Designing an antibody Fv against the exodeoxyribonuclease 7 small subunit

The target was the exodeoxyribonuclease 7 small subunit from Bacillota: MEYESFEKALEELKNIVETFENNKELTLDDLLDNYEKGMKAYVYCMKKLDDTQKKIKIIDENMPL

The starting Fv, with heavy (H:) and light (L:) chains each numbered sequentially and target residues left unprefixed, was: VH: QVQLVQSGAEVKKPGASVKVSCKASGYTFTRYIMNWVRQATGQGLEWMGGMVPAYDYAGYAQKFQGRVTMTTNTAISTAYMELSSLRSEDTAVYYCVRTVPWFFELALKNVSEPWGQGTLVTVSS VL: QSVLTQPPSASGTPGQRVTISCSGSSSNIGSNGVSWYQQLPGTAPKLLIYSNNKRASGVPDRFSGSKSGTSASLAIGGLQSEDEADYYCAAGDVFRPGARVFGGGTRLTVL

Here is the predicted structure of the unmutated complex.
Amino acid sequence: MEYESFEKALEELKNIVETFENNKELTLDDLLDNYEKGMKAYVYCMKKLDDTQKKIKIIDENMPL
Amino acid sequence: QVQLVQSGAEVKKPGASVKVSCKASGYTFTRYIMNWVRQATGQGLEWMGGMVPAYDYAGYAQKFQGRVTMTTNTAISTAYMELSSLRSEDTAVYYCVRTVPWFFELALKNVSEPWGQGTLVTVSS
Amino acid sequence: QSVLTQPPSASGTPGQRVTISCSGSSSNIGSNGVSWYQQLPGTAPKLLIYSNNKRASGVPDRFSGSKSGTSASLAIGGLQSEDEADYYCAAGDVFRPGARVFGGGTRLTVL
């Protein structure tokens, strides 16, 4: 699943954490599904932050004047 | 039982590179994150980065960005950390650590976090 | 300098309760679970507490953790000589997934 934005991926991570906080009796299938969704969001966030830091560094190094 | 067995101690000169291995056993290698943490003599713990084997992707601490590479060989359940352009300040014990992702910690009843035995890397001229 | 602040040392006598503090920020402790590690001399660190107050496998119930705002605390009740070690807090950072920040460590002496 491809995320629309960093904020949407982060929101899903927060919702997954809330699900685990509020429900200690999830089925194995629910646990695995939430783990997979969480890992996808987690890696998406890592990649977006890496990309953003690279763009910011280029802009800063090339700042006019 | 879960085990993380690291490669042996290394002595390197400044400017060289070192590659430390961490062989994992007793669990499904691709279901966890492998982190690398170092500790200089008499100093605290310092996180270097974390590798997500299932996605072949690593995130690095900013301090090490550009000098560190974390990889895995999932066929033999082994993680690697390579640190280049070594300096005397890189003299430390290097640990691999298997972790559960933070968003998943509350889903588990019993969390353990196995550490490797540590690999001393000495950088001297 | 460590991102999380701990007192460099703490002490107590056998049977007492001691606490070790850990101070951070909204992006780490304030938004993430806190972990605590014990490091005995010459050994790798061992996880004691995760998710603020959950004990790791095999950790005695005399170890407990808590969090309030951007601060966390490790409490050790019924202090024993074997508890003499270095203790580290750690937390993730929501804006740096996968990252882990550590405190500078607290050397606990049992008198």
């Amino acid at each position: 699943m491809e995320y629309e934005s960093f904020e949407k991926a982060l929101e899903e991570l927060k919702n997954i954490v809330e699900t685990f906080e509020n429900n200690k009796e999830l089925t194995l299938d629910d646990l695995l599904d939430n783990y997979e969704k969480g890992m996808k969001a987690y890696v998406y966030c890592m990649k977006k932050l890496d990309d953003t830091q690279k763009k910011i560094k280029i802009i800063d190094e090339n700042m006019p004047l | 039982q879960v085990q993380l067995v690291q490669s042996g101690a290394e002595v390197k000169k400044p400017g060289a590179s070192v590659k430390v291995s961490c062989k994992a056993s007793g669990y499904t290698f691709t279901r966890y994150i492998m982190n690398w943490v170092r500790q200089a003599t008499g100093q605290g713990l310092e996180w270097m980065g974390g590798m997500v084997p299932a996605y072949d992707y690593a995130g690095y601490a900013q301090k090490f960005q550009g000098r560190v590479t974390m990889t895995t060989n999932t066929a033999i359940s082994t993680a690697y950390m390579e640190l280049s352009s070594l300096r005397s300040e890189d003299t430390a014990v290097y640990y691999c650590v298997r972790t559960v992702p933070w968003f998943f910690e509350l889903a588990l009843k019993n969390v353990s976090e196995p550490w490797g035995q540590g690999t001393l890397v000495t950088v001297s001229s | 300098q460590s991102v999380l602040t701990q007192p460099p040392s703490a002490s107590g006598t056998p049977g007492q309760r001691v606490t070790i503090s850990c101070s951070g920020s909204s992006s780490n402790i304030g938004s993430n679970g806190v972990s605590w590690y014990q490091q005995l001399p010459g050994t790798a660190p061992k996880l004691l507490i995760y998710s603020n107050n959950k004990r790791a496998s095999g950790v005695p119930d005399r170890f407990s953790g808590s969090k309030s705002g951007t601060s966390a605390s490790l409490a050790i009740g019924g202090l024993q000589s074997e508890d003499e070690a270095d203790y580290y807090c750690a937390a993730g950072d929501v804006f740096r997934p996968g990252a882990r920040v550590f405190g500078g460590g607290t050397r606990l002496t049992v008198l």

All structures and binding effects described here were predicted by computation, and none was measured.

1. The first trial was H:R31K + H:F104L. In CDR-H1, H:Arg31 made a backbone hydrogen bond with Tyr35, while H:Phe104 in CDR-H3 lay against Phe20 and Tyr35. The pair ranked lower than the starting design, which remained the template. No reliable pose emerged. Lysine kept the positive charge, so the shorter reach of leucine toward the two target rings was a plausible cause, though the replacements were not separated.

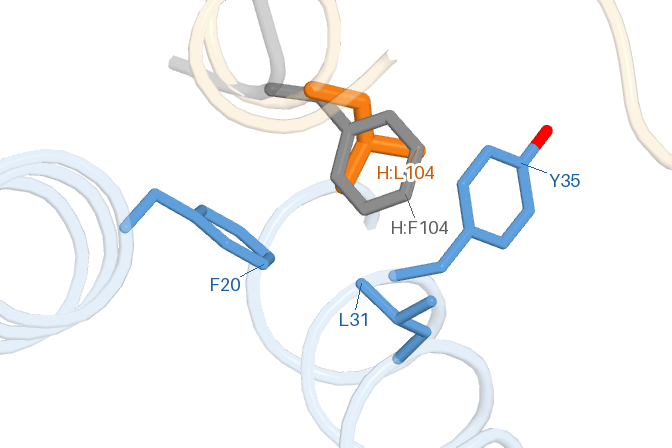
H:F104L beside Phe20, Leu31 and Tyr35, with the old side chain in gray, the new one in orange and target residues in blue. Here and below, any dashes link polar atoms that lie close in one sampled model; the text goes by what most predictions agree on, which may be fewer bonds.

2. Next came H:Y55V + H:F103Y. H:Tyr55 in CDR-H2 covered Met39, Lys40 and Val43, and H:Phe103 in CDR-H3 sat among Leu13, Tyr35, Gly38, Met39 and Tyr42. This variant ranked far lower and could not be placed with confidence. Valine would cover less of the helix than a ring, and the added hydroxyl at H:103 would enter largely nonpolar surroundings; either could have been costly.

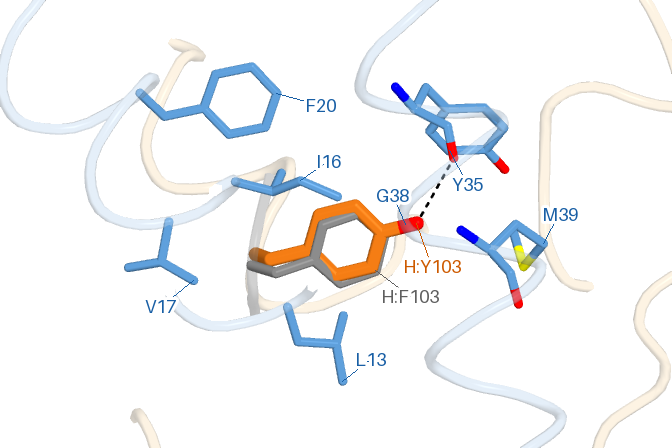
H:F103Y with Leu13, Ile16, Val17, Phe20, Tyr35, Gly38 and Met39.

3. H:Y55F + H:F103R revisited the same rings, one lying over Met39, Lys40 and Val43, the other in the hollow around Gly38. The ranking fell far below the template's, again without a dependable pose. Removing a hydroxyl from H:Tyr55 was chemically mild, so I would suspect the arginine, whose charge would be hard to bury beside Leu13 and Met39.

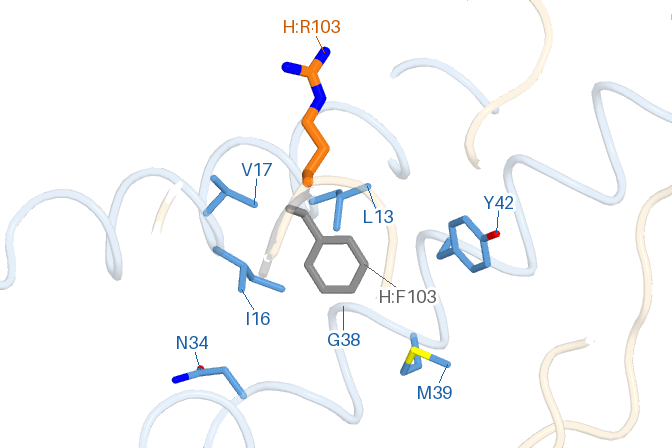
H:F103R among Leu13, Ile16, Val17, Asn34, Gly38, Met39 and Tyr42.

4. H:F104M + L:R96P replaced the ring resting on Phe20 and Tyr35, along with a CDR-L3 arginine that only grazed Leu49. The design ranked higher and became the template. H:Met104 kept both aromatic partners, and L:Pro96 made just slight contact with Tyr42 and Met46. Around the proline, L:Val94 gained a backbone hydrogen bond to Tyr42 and L:Phe95 packed against that ring. H:Tyr57 added packing on Asp50, while the contacts of H:Ile33 with Tyr42, H:Phe103 with Tyr35 and L:Pro97 with Leu49 were lost. Proline may have reshaped CDR-L3, and flexible methionine may have fitted the rings better than leucine, but neither could be credited alone.

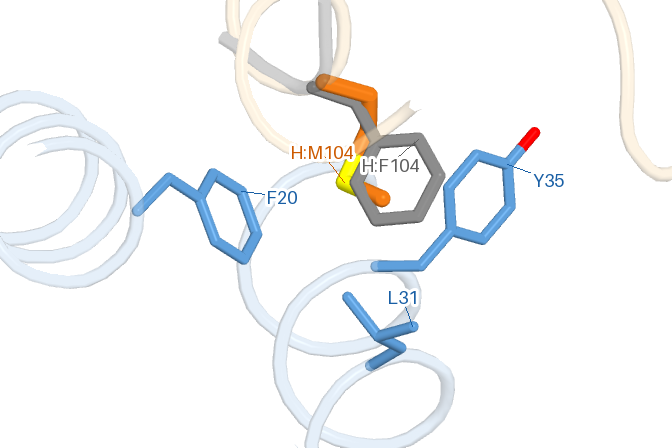
H:F104M next to Phe20, Leu31 and Tyr35.

5. In H:I33M + L:F95I, the CDR-H1 isoleucine had no persistent target contact, whereas L:Phe95 lay across Tyr42, Cys45, Met46 and Leu49. The combination ranked lower. H:Met33 reached Met39 and Tyr42, and CDR-H2 picked up Val43, but L:Ile95 had no lasting hold on the target. The short, branched side chain probably could not span the distance that a ring did.

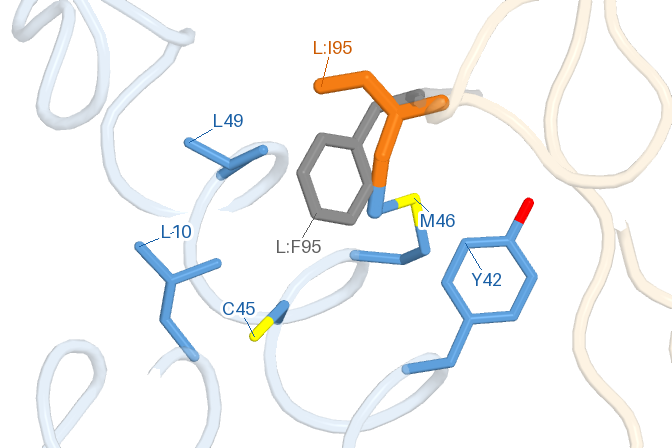
L:F95I with Leu10, Tyr42, Cys45, Met46 and Leu49.

6. H:M104P + L:P97F altered the methionine against Phe20 and Tyr35 and a CDR-L3 proline against Met46. A much lower ranking followed, with no trustworthy model of the complex. Proline restricts the backbone and lacks an amide hydrogen, so adding one to CDR-H3 while removing one from CDR-L3 could have distorted either loop.

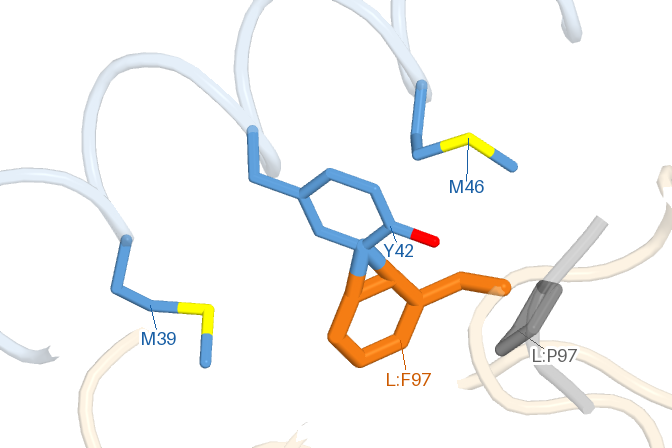
L:P97F near Met39, Tyr42 and Met46.

7. The replacements H:M104Q + H:A107R both fell in CDR-H3, where H:Met104 and H:Ala107 shared Phe20 and the methionine also touched Tyr35. They ranked far lower and left the pose uncertain. Glutamine is about as long as methionine but polar, and arginine is charged and much larger than alanine. Both seemed poor company for Phe20.

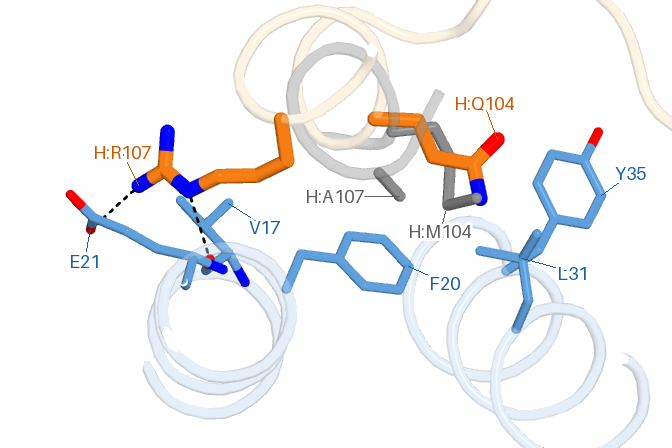
H:M104Q + H:A107R with Val17, Phe20, Glu21, Leu31 and Tyr35.

8. H:Y55W + L:F95W enlarged two rings, the first lying on Met39, Lys40 and Val43, the second on Tyr42, Cys45, Met46 and Leu49. The result ranked far lower, and no convincing pose was found. Tryptophan kept the aromatic character, so its wider indole may simply have been the wrong shape at one or both sites.

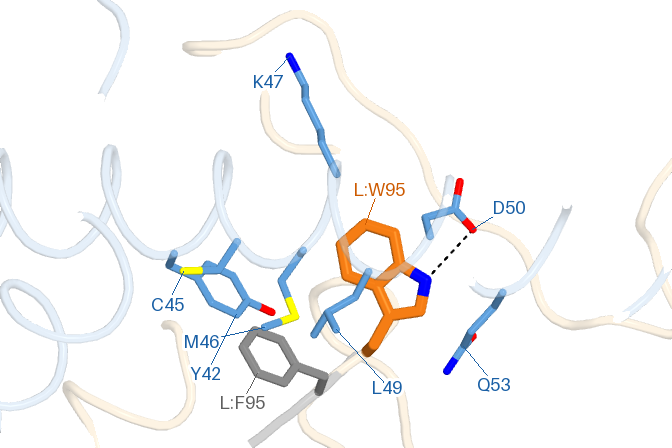
L:F95W beside Tyr42, Cys45, Met46, Lys47, Leu49, Asp50 and Gln53.

9. L:P97Q was tested alone, replacing the proline that rested on Met46. It ranked lower. L:Gln97 touched both Met46 and Leu49, and CDR-H2 gained Val43, but L:Val94 lost its backbone hydrogen bond to Tyr42 and L:Phe95 came away from Tyr42 and Cys45. The loop seemed to have traded useful contacts for a polar side chain on a greasy surface.

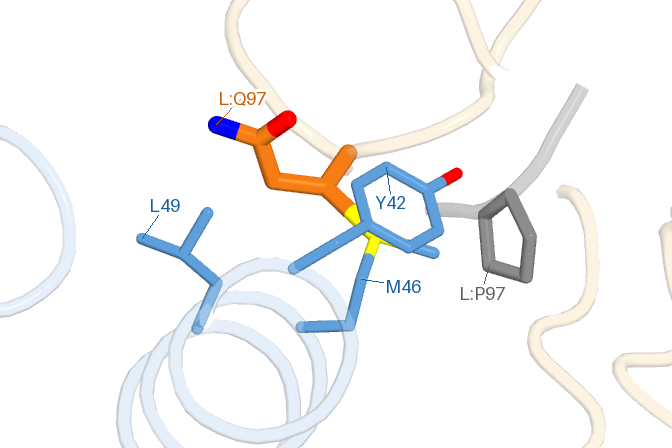
L:P97Q with Tyr42, Met46 and Leu49, the old binder superimposed on the new pose.

10. L:F95Y + L:P97L changed the ring over Tyr42, Cys45, Met46 and Leu49 together with the proline on Met46. This pair ranked higher and was carried forward as the template. L:Tyr95 lay further along the helix, against Leu49, Asp50 and Gln53, and hydrogen-bonded to Asp50. L:Leu97 covered Tyr42, Val43 and Met46. CDR-H2 gained Val43 and H:Pro101 gained Tyr42, although the L:Val94 hydrogen bond and the contact of H:Leu106 with Glu21 disappeared. The likely benefit was a division of labour, with tyrosine at the polar edge and leucine on the nonpolar stretch.

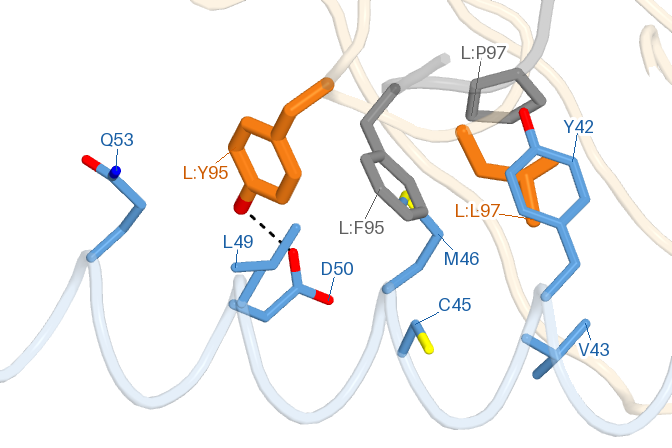
L:F95Y + L:P97L along Tyr42, Val43, Cys45, Met46, Leu49, Asp50 and Gln53.

11. H:R31Y replaced an arginine that by now packed against Tyr35 as well as making its backbone hydrogen bond. The variant ranked about level with the template, which was kept. H:Tyr31 preserved both interactions. The positive charge thus appeared dispensable, as one might expect when the hydrogen bond does not need the arginine side chain.

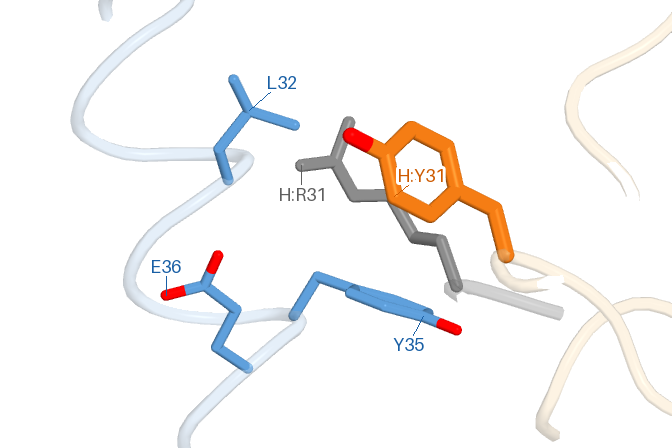
H:R31Y beside Leu32, Tyr35 and Glu36.

12. With L:L97Y, a ring took the place of the leucine on Tyr42, Val43 and Met46. The design ranked lower. L:Tyr97 kept Tyr42 and Met46 but exchanged Val43 for Leu49. In CDR-H3, H:Pro101 lost Tyr42 and H:Leu106 shifted from Val17 to Glu21. The bulkier side chain may have nudged the Fv out of its better seating, suggesting that a compact nonpolar residue suited this position.

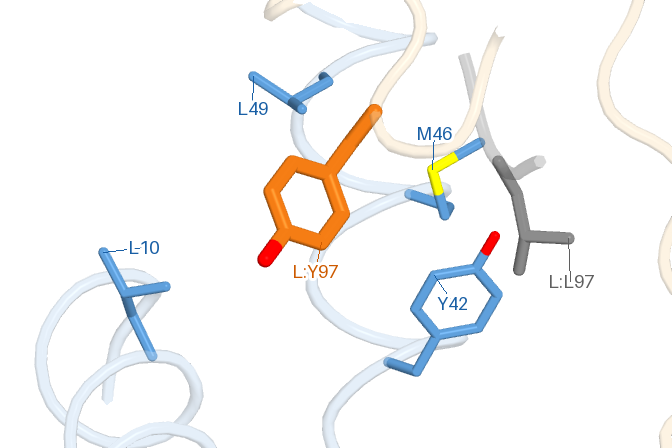
L:L97Y with Leu10, Tyr42, Met46 and Leu49, the old binder overlaid on the new pose.

13. H:I33V + L:V94L shortened an isoleucine that now packed on Met39 and lengthened a valine that merely brushed Met46. Together they ranked lower. H:Val33 scarcely reached Met39, L:Leu94 was no better engaged with Met46, and H:Pro101 lost Tyr42. A little packing had apparently been given up with nothing gained in return.

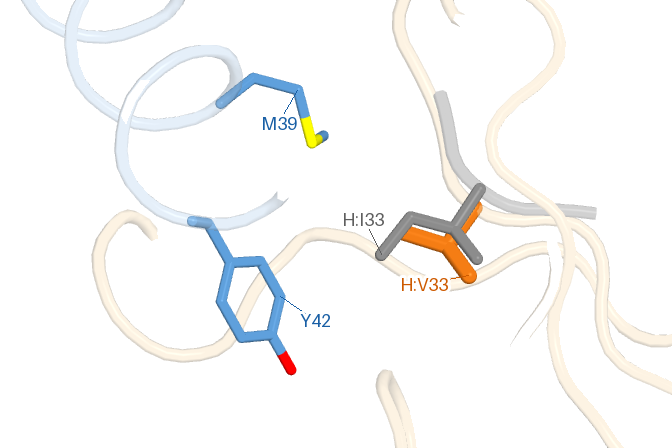
H:I33V near Met39 and Tyr42.

14. H:F103W + H:L106N involved the CDR-H3 ring among Leu13, Gly38, Met39 and Tyr42, and the leucine over Val17 and Phe20. The trial ranked far lower. H:Trp103 kept the old partners and added Tyr35, but H:Asn106 left its nonpolar patch and only skimmed Glu21. H:Trp102 also lost Val17, and L:Tyr95 lost Gln53. Uncovering Val17 and Phe20 probably hurt, and the larger indole may have contributed.

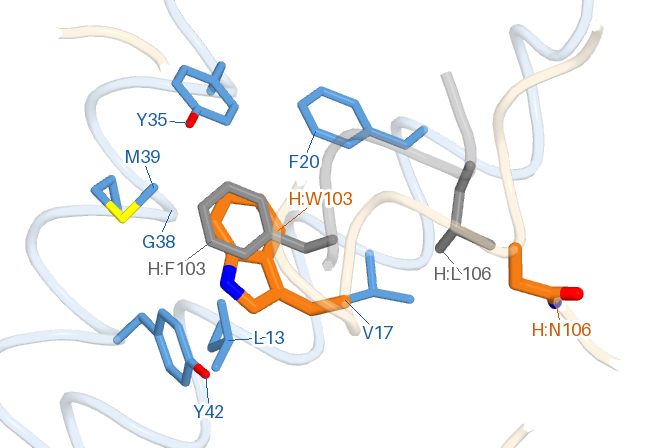
H:F103W + H:L106N with Leu13, Val17, Phe20, Tyr35, Gly38, Met39 and Tyr42.

15. The single replacement L:V94F returned to the valine in marginal contact with Met46. It ranked higher, giving a new template. L:Phe94 reached between the target's helices to Leu10, Leu13, Tyr42, Cys45, Met46 and Leu49, and the backbone hydrogen bond to Tyr42 returned. H:Trp102 gained Leu13, H:Leu106 gained Glu21 and L:Tyr95 gained Met46, while H:Arg31, H:Val52 and H:Pro101 lost packing on Tyr35, Val43 and Tyr42, respectively. Here the gain belonged to one replacement, most likely because the ring filled a hydrophobic groove that valine and leucine had not reached.

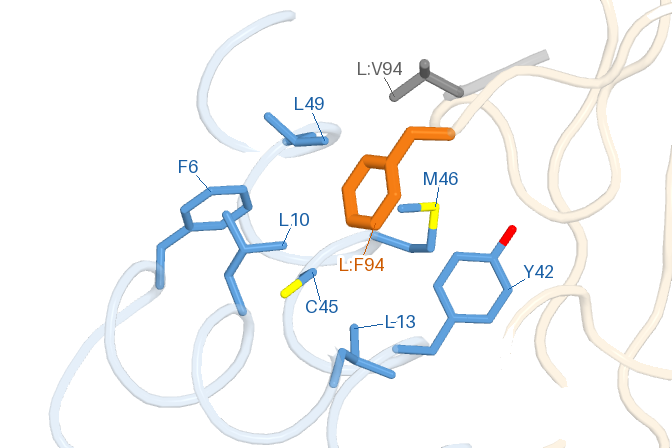
L:V94F with Phe6, Leu10, Leu13, Tyr42, Cys45, Met46 and Leu49.

16. H:A107G + L:F94G removed the methyl group against Phe20 and the ring in the groove between Leu10 and Met46. The variant ranked far below the template and had no well-defined pose. Losing the ring was probably the larger blow, given the previous trial, though glycine could also have loosened both loops.

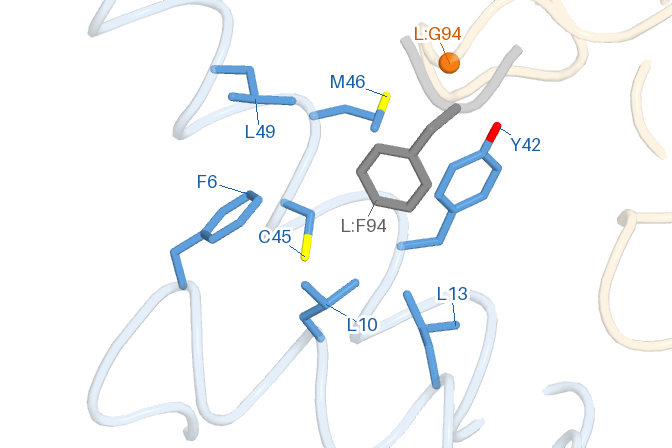
L:F94G with Phe6, Leu10, Leu13, Tyr42, Cys45, Met46 and Leu49, the variant placed on the earlier design's pose.

17. H:L106Y + L:D93L replaced a leucine now packed only on Glu21 and a CDR-L3 aspartate at the fringe of Tyr42. The pair ranked higher and took over as the template. H:Tyr106 spanned Val17, Phe20 and Glu21, while L:Leu93 stayed peripheral. H:Arg31 regained packing on Tyr35 and L:Tyr95 on Asp50, and H:Ile33 lost Met39. Tyrosine looked well suited to a nonpolar patch with an acidic rim, but removing a negative charge near this acidic target may also have helped.

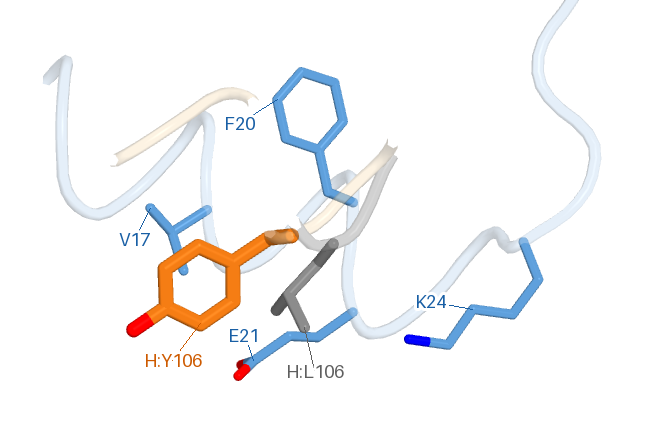
H:L106Y beside Val17, Phe20, Glu21 and Lys24.

18. H:Y32L + H:F103W changed a CDR-H1 tyrosine that lightly touched Tyr35 and the ring among Leu13, Gly38, Met39 and Tyr42. It ranked lower than the template. Yet H:Leu32 packed on Tyr35, and H:Trp103 kept the old partners, added Ile16 and hydrogen-bonded to the backbone of Asn34. These contacts did not explain the result; strain from the indole or lost support for CDR-H1 were possibilities.

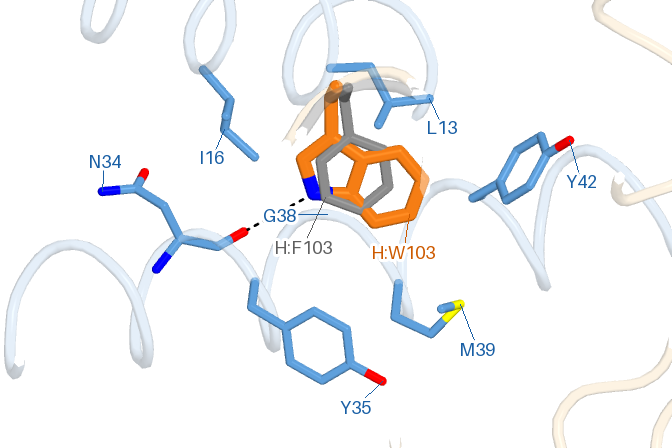
H:F103W among Leu13, Ile16, Asn34, Tyr35, Gly38, Met39 and Tyr42.

The best design came from trial 17. It ranked far higher than the start, had a confidently predicted interface, and carried H:F104M + H:L106Y + L:D93L + L:V94F + L:F95Y + L:R96P + L:P97L: VH: QVQLVQSGAEVKKPGASVKVSCKASGYTFTRYIMNWVRQATGQGLEWMGGMVPAYDYAGYAQKFQGRVTMTTNTAISTAYMELSSLRSEDTAVYYCVRTVPWFMEYALKNVSEPWGQGTLVTVSS VL: QSVLTQPPSASGTPGQRVTISCSGSSSNIGSNGVSWYQQLPGTAPKLLIYSNNKRASGVPDRFSGSKSGTSASLAIGGLQSEDEADYYCAAGLFYPLGARVFGGGTRLTVL

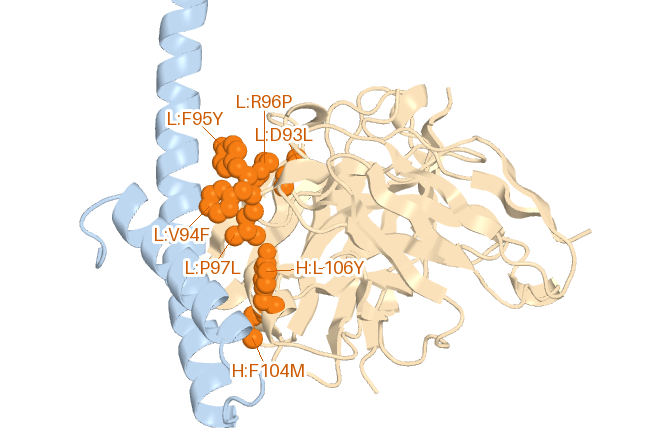
The whole final complex, with the target in pale blue, the binder in pale orange and side chains that differ from the start as orange spheres.

The predictions favored a binder that filled the nonpolar groove between the target's helices from both CDR3 loops. L:Phe94, the best-isolated gain, occupied the part lined by Leu10, Leu13, Tyr42, Cys45, Met46 and Leu49. H:Phe103 sat over Gly38, with H:Trp102 alongside on Leu13, Val17 and Tyr42. Tyr42 also made backbone hydrogen bonds with L:Phe94 and L:Gly98. Around this core, the preferred side chains were flexible methionine at H:104 against Phe20 and Tyr35, small alanine at H:107, and leucine at L:97 on Tyr42 and Met46, with proline retained at L:96. Tyrosines suited the places where nonpolar surface met charge: H:Tyr106 by Glu21, H:Tyr55 by Lys40, and H:Tyr57 and L:Tyr95 hydrogen-bonded to Asp50. H:31 accepted either arginine or tyrosine.

The predictions argued against polar or charged side chains facing Val17 and Phe20, against shrinking L:Phe94 or L:Tyr95, and against glutamine or tyrosine at L:97. Every variant that altered H:Phe103 or H:Tyr55, or introduced tryptophan, ranked lower, although each carried a second replacement. Extra bulk was favored where there was nonpolar surface left to cover, and additional contacts alone did not ensure better predicted binding.